# A nanobody against a DUF2218 domain-containing protein from Fulvimarina

Target sequence: MPASSTTFQTENATRYKQAMAKHFGHKIPVEETESAAVLGFEIGSGTIAITGDGLALTASSASADDLATIEDVLERHLERFAFREEFPKLHWQRAEAGEEG

Starting nanobody, numbered sequentially along the chain: EVQLAESGGGLVEPGGSLRLSCAASGRISVIVYMGWGRQAPGKQRELVATIFVGGKTLYVDSVKGRFTISRDNAKNTVYLQMNSLKPEDTAVYYCNALWLGSDGVLRNSWGQGTQVTVSS

Predicted starting complex, target first:
Amino acid sequence: MPASSTTFQTENATRYKQAMAKHFGHKIPVEETESAAVLGFEIGSGTIAITGDGLALTASSASADDLATIEDVLERHLERFAFREEFPKLHWQRAEAGEEG
Amino acid sequence: EVQLAESGGGLVEPGGSLRLSCAASGRISVIVYMGWGRQAPGKQRELVATIFVGGKTLYVDSVKGRFTISRDNAKNTVYLQMNSLKPEDTAVYYCNALWLGSDGVLRNSWGQGTQVTVSS
């Protein structure tokens, strides 16, 4: 199954994860822990996970078009919450579910 | 690392049913999805069923209406209810999880497999 991930280095990882989980939780199913939030989009799933250097974002879907849509939604919303710091274009790396990887 | 423990395979007559279980354990930052794949002799492994957070499910066409994937969040366990089994369903069934480690790397884990044999 198509899946991809990217990272964003920041000192504000916890704040951004919480803000995104709260925002999406009004609209879609969200499962949240201390270190991660998993977002249940109609077209697939997104995750926001705290790492040692910041955040990791993941997207997964049955189709490449829907995967790209989830990537865009996650990146644009993170950019909005990170409005006080430099926000680079994120580089999403594709991984194939069901293949070694 | 995630460890996956499958159970529930066996020998069954055509038209019969089996229920597979898979329990996930280990140091898990987040699970993106869990599911089942199968590999018949001489064929490539194929995904069979997947369950996402929020409960959305996906199935390969050949099992739709016959197989049901579900999960028990309290036990970190996923199940595959296989009904109306056919000889073509004979394969090793593997539990699968796509998960994210604390290093931000997306990883794909597979269990050891459990044999399902549908006898003619």

Every structure and binding outcome here is a computed prediction, with no experimental measurement behind it.

## CDR1 and the other binding loops

How does V32K with S102Y change affinity for the target? It probably lowers it, so the starting design remains the current lead. In the binder's CDR1, V32 lightly brushes target T47, T58 and S60, while S102 in CDR3 has no consistent partner. The variant cannot be placed reliably. A long, charged lysine may suit that small, uncharged patch poorly, but the tyrosine could also be responsible.

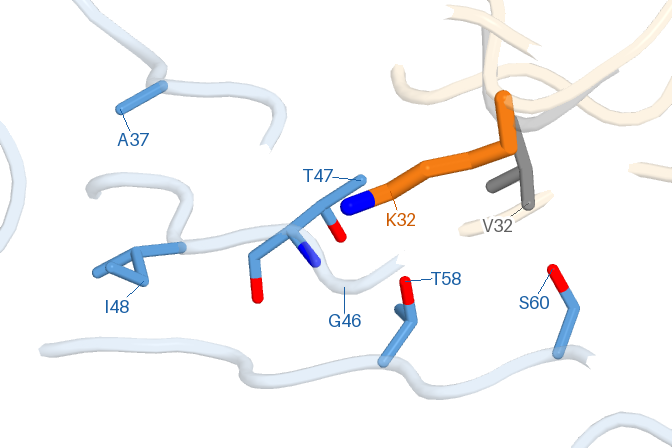
V32K laid onto the earlier pose near target T47, T58 and S60, with the old side chain gray, the new one orange and target residues blue. These views use one predicted model apiece and draw its polar contacts as dashes; some don't hold up in repeat predictions, and the text doesn't count them.

Does the Y33A and F52S variant hold onto the target as well as before? No, it is predicted to hold on less well, and it is dropped. The binder's Y33 in CDR1 and F52 in CDR2 both rest against target M1. Removing both rings may leave that methionine with too little cover, although the new model is too uncertain to show it.

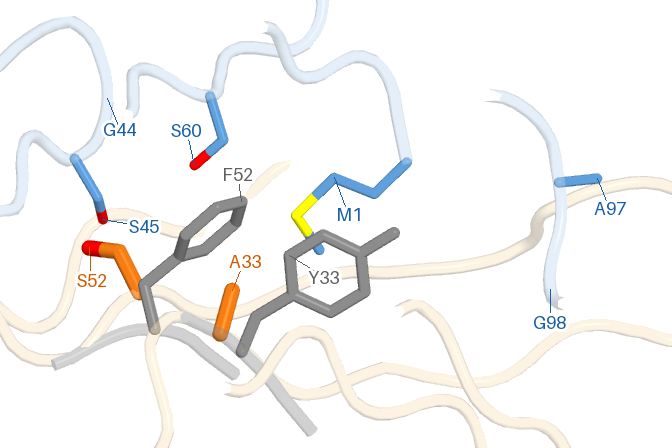
Y33A and F52S near target M1, S45 and S60.

Is the S29T and S102T variant going to bind worse? No, it is predicted to bind far better, and it becomes the current lead. Binder position 29 in CDR1 still only grazes target S35 and A49, trading A36 for I50, and T102 has no regular partner. The pose shifts, however, bringing binder L98 against target A3 and binder V105 against target E96. The mutated residues' own contacts do not explain so large a gain.

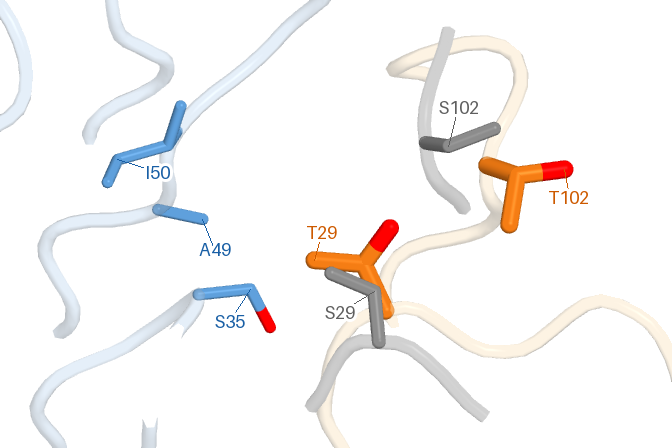
S29T and S102T, with target S35, A49 and I50.

## CDR3 against the target's strands

Would L106I be a step backward for this binder? Yes, predicted binding worsens sharply, and leucine stays. The binder's L106 nestles among target A3, S4, S5, T58 and A95, and its backbone hydrogen-bonds to that of target E96. With isoleucine, no dependable pose emerges. The two side chains are equally large and similarly greasy, so shape is the likely problem: isoleucine branches right beside the backbone.

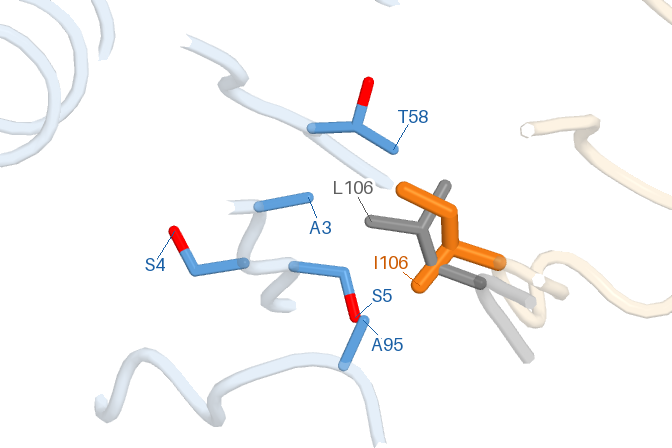
L106I among target A3, S4, S5, T58 and A95.

How does L98I with L106P change affinity? It probably lowers it greatly, and neither mutation is kept. The binder's L98 lies against target A3 in the current lead, but the variant has no trustworthy placement. Proline at binder position 106 lacks both leucine's reach and a backbone NH, which could disrupt the pairing with target E96. The share due to L98I is unknown.

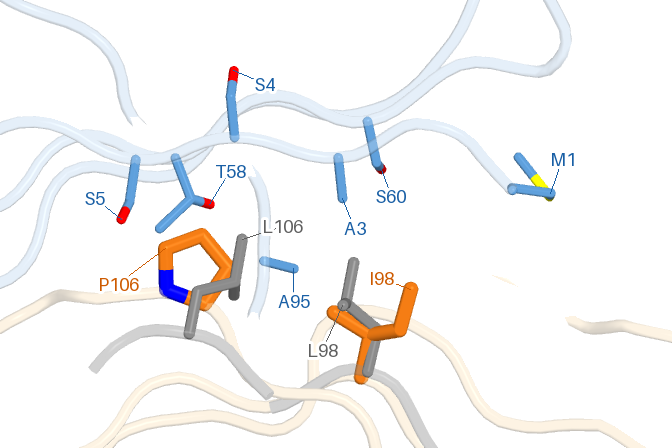
L98I and L106P laid onto the earlier pose near target A3, S5, T58 and A95.

Does the L100D and V105K variant hold on as well as the current lead? No, its predicted hold is much weaker, and it is discarded. The binder's L100 leans on target T58, and its V105 on target E96. Lysine might seem a natural partner for that glutamate, yet no convincing complex forms in the model. Replacing two nonpolar contacts with charges may cost more in shed water than it returns.

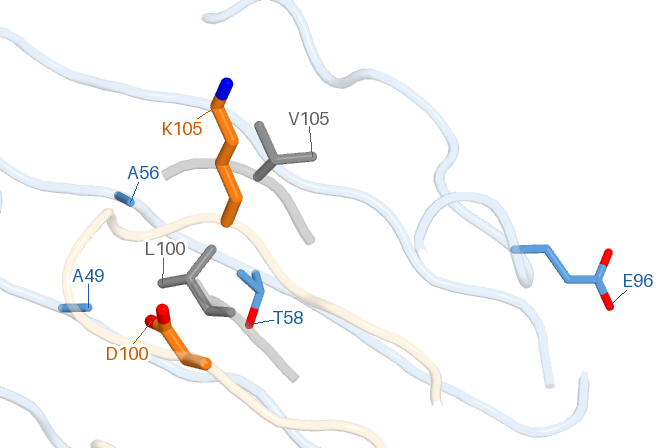
L100D and V105K near target A56, T58 and E96.

## Around the target's M1

Is the F52D variant going to bind worse? No, it is expected to bind better, and it takes over as the current lead. The binder's phenylalanine lies against target M1. Aspartate keeps that contact and adds hydrogen bonds to target S45 and S60, whose hydroxyls are good partners for a carboxylate. As the pose shifts, the backbone of binder G54 also bonds to target S45, and binder V32 settles against target T58. This polar network plausibly explains the gain.

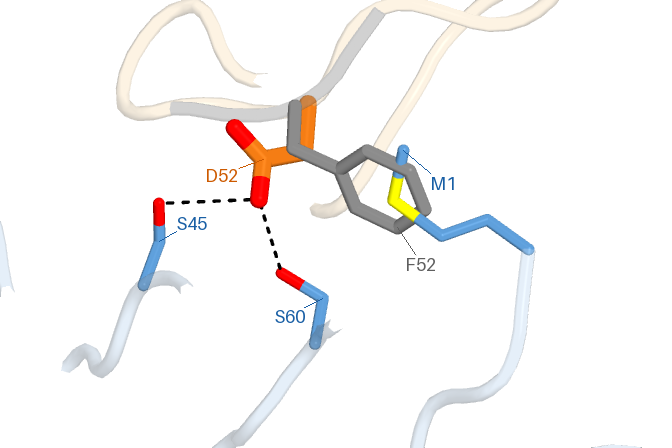
F52D with target M1, S45 and S60, the old binder laid onto the new pose.

Would Y33A with T102S be a step backward? No, the prediction is a step forward, and both enter the current lead. The binder's Y33 presses on target M1 and A3, whereas alanine only skims M1 and A97. Binder T102, by now bonded backbone to backbone with target G52, gives way to a serine that just brushes it.

The new contacts lie elsewhere: binder L47 and L98 meet target A97, and binder N96 hydrogen-bonds to the backbone of target G98. Removing the ring may make room for the target's tail, though neither mutation is tested alone. Y33A fared worse alongside F52S, so its surroundings seem to matter.

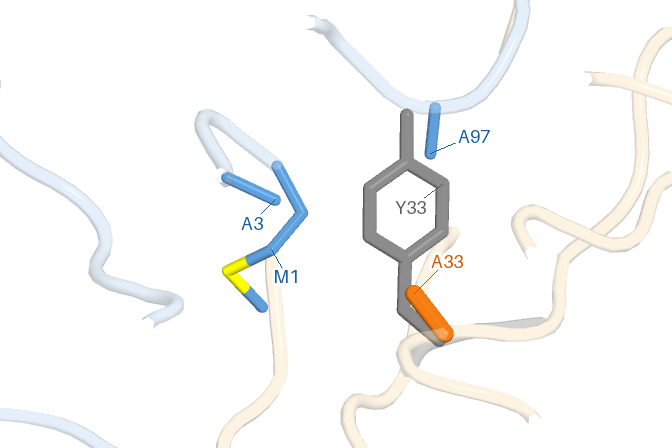
Y33A with target M1, A3 and A97.

## The target's C-terminal tail

How does N96L change affinity? It probably leaves it unchanged, so the current lead stands. In CDR3, the binder's N96 hydrogen-bonds to the backbone of target G98. Leucine instead lies against target A97 and G98, while binder L47 loses touch with both. One set of contacts appears to pay for the other.

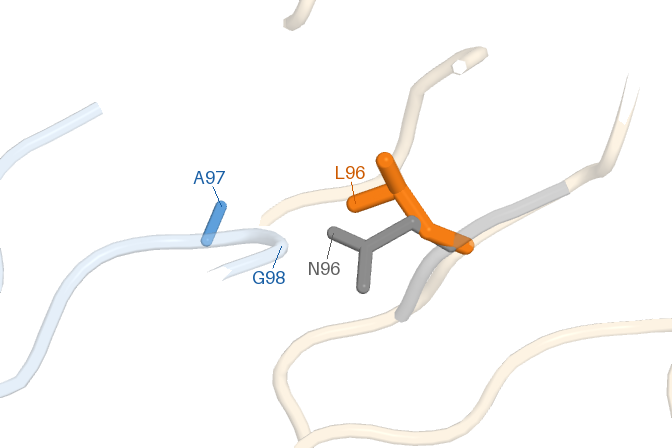
N96L beside target A97 and G98.

Does the N108H variant hold on as well as before? Yes, just as well by prediction, though it is not adopted. The binder's N108, also in CDR3, hydrogen-bonds to the backbone of target E96 and G98 and touches E99. Histidine gives these up and rests against target E100. The tail may be flexible enough to accept either arrangement.

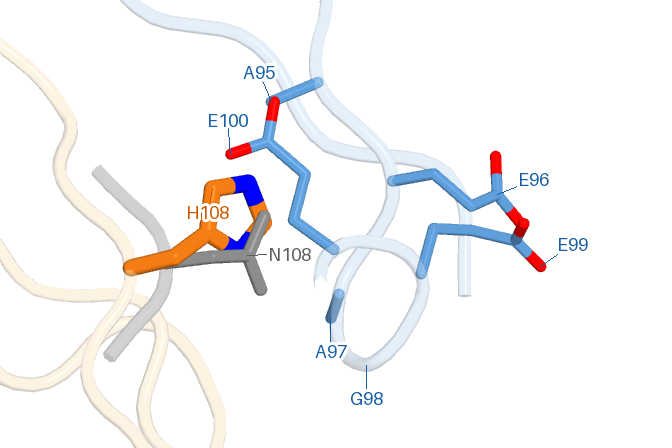
N108H along target residues A95 to E100.

## CDR1, CDR2 and their neighbours

Is the T29V variant going to bind worse? No, about equally in the model, and threonine stays. At binder position 29, both residues make only glancing contact with target A49 and I50. Valine has nearly the same shape without the hydroxyl, which suggests that the hydroxyl contributes little.

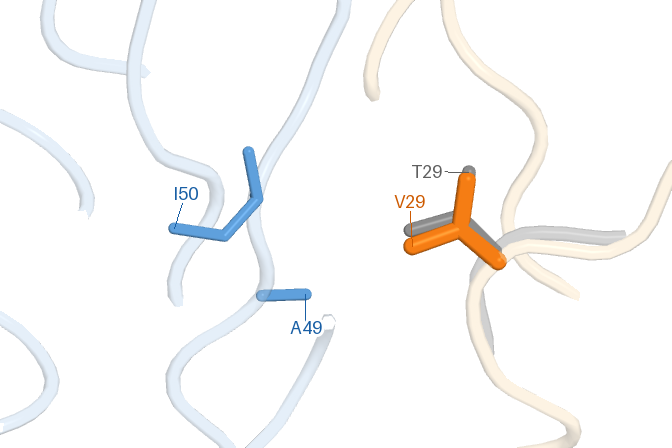
T29V near target A49 and I50.

Would G54L with L58F be a step backward? Yes, predicted binding worsens greatly, and the pair is rejected. In CDR2, the binder's G54 makes a backbone hydrogen bond to target S45, and its L58 sits against target M1 and A62. The new leucine meets target E31 and V38 instead, the phenylalanine finds no stable partner, and the pose moves. A side chain at binder position 54 may push the loop off its seat.

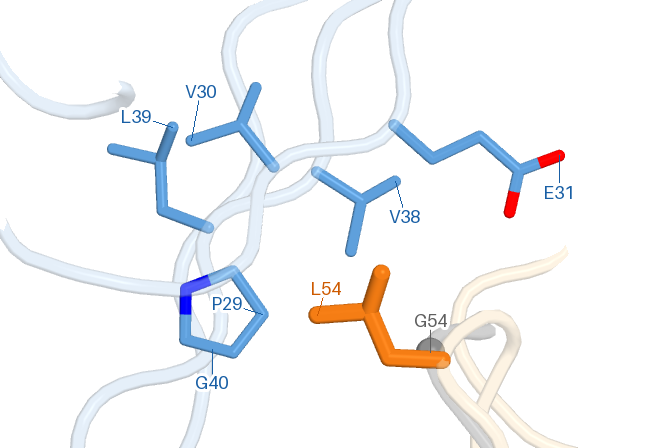
G54L near target E31 and V38, the old binder laid onto the new pose.

How does V32T with L58F change affinity? It probably leaves it unchanged, and the current lead is retained. The binder's V32 rests on target T58, while the similarly shaped threonine touches A3, T58, A59 and S60 only lightly. Binder F58 merely grazes target M1. Since L58F is tolerated here, G54L is the likelier cause of the previous drop.

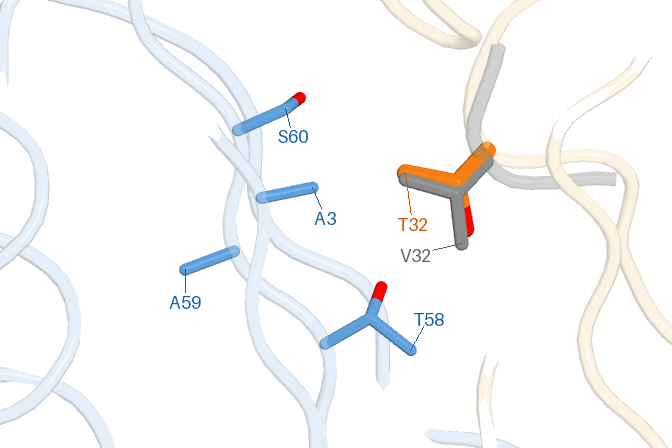
V32T near target A3, T58, A59 and S60.

Does the A33T and D103E variant hold on as well as before? Yes, it is predicted to do about as well, and neither mutation is carried forward. Threonine at binder position 33 makes firmer contact with target M1 than alanine does, but binder L98 loses target A97. Either acid at binder position 103 in CDR3 scarcely reaches target T7. These small exchanges seem to balance.

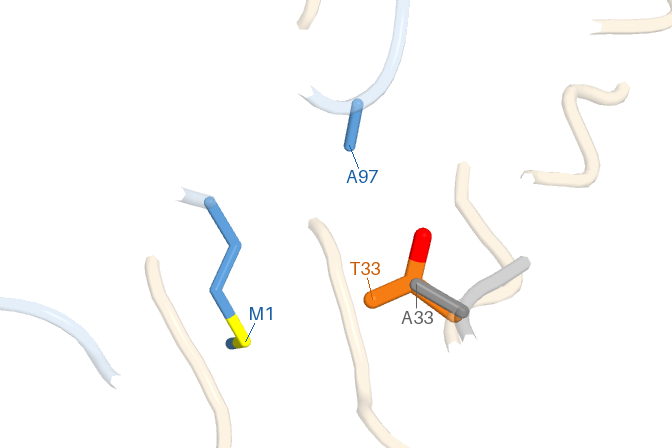
A33T with target M1 and A97.

Is the D52E and N96F variant going to bind worse? No, predicted binding is about equal, so the current lead stays. Glutamate at binder position 52 preserves the hydrogen bonds to target S45 and S60, suggesting that the carboxylate matters more than its exact reach. Binder F96, like leucine earlier, exchanges a hydrogen bond for contact with target A97 and G98.

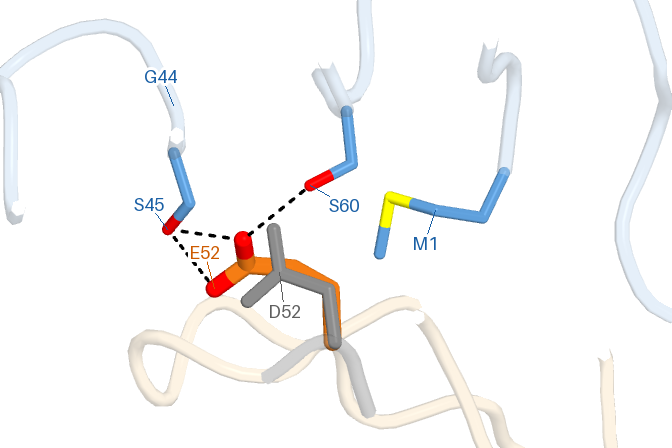
D52E with target M1, S45 and S60.

Would G54D with L58P be a step backward? Yes, a large one in the prediction, and both are dropped. Binder D54 touches target G40 and still hydrogen-bonds to S45, but binder P58 loses leucine's contacts with target M1 and A62. Binder D52 also loses its bond to target S60. A second acid so close to D52, or proline distorting the backbone, could be responsible.

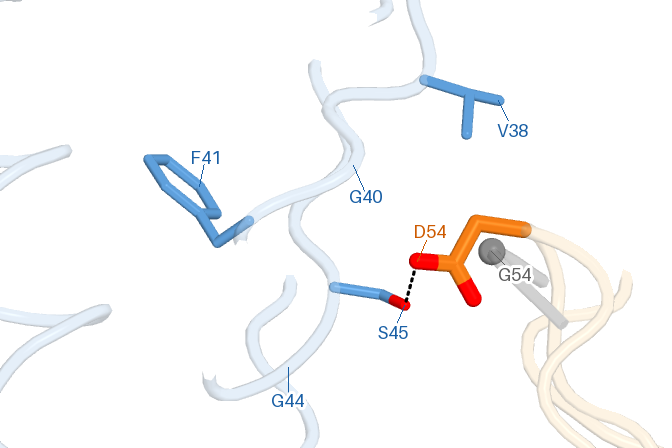
G54D near target G40, F41 and S45.

## The interface as a whole

The best design carries S29T, Y33A and F52D, with position 102 back at serine. It is predicted to bind far better than the start, with a confidently modelled interface.

Its sequence is: EVQLAESGGGLVEPGGSLRLSCAASGRITVIVAMGWGRQAPGKQRELVATIDVGGKTLYVDSVKGRFTISRDNAKNTVYLQMNSLKPEDTAVYYCNALWLGSDGVLRNSWGQGTQVTVSS

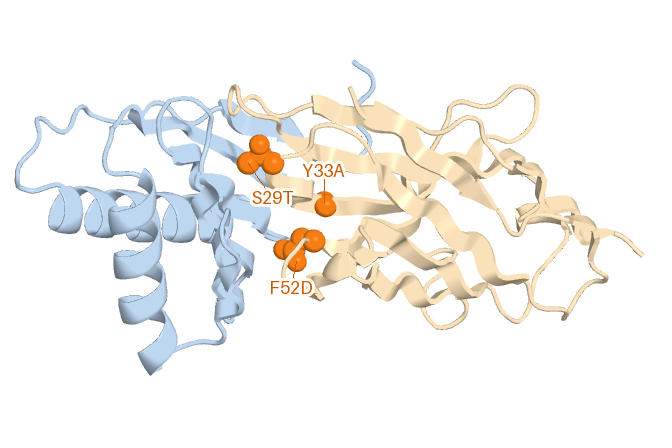
The final complex, with the target pale blue, the binder pale orange and side chains that differ from the start as orange spheres.

The predictions favor leucine at binder position 106, fitted among target A3, S4, S5 and A95, and an acidic side chain at binder position 52 that bonds to target S45 and S60. These have the clearest support, each from a single mutation. Glycine at binder position 54 and a small residue at 33 also appear favored, on evidence from paired mutations.

The target's tail lies along binder L47, N96, L98, N108 and W110, and target E100 forms a salt bridge with binder R45. Binder positions 96 and 108 tolerate substitution, and position 29 accepts threonine or valine.

The predictions argue against isoleucine or proline at binder position 106 and against leucine or aspartate at 54. They also caution against proline at 58 and new charges at 32, 100 and 105, although each of those comes with a second mutation that may share the blame.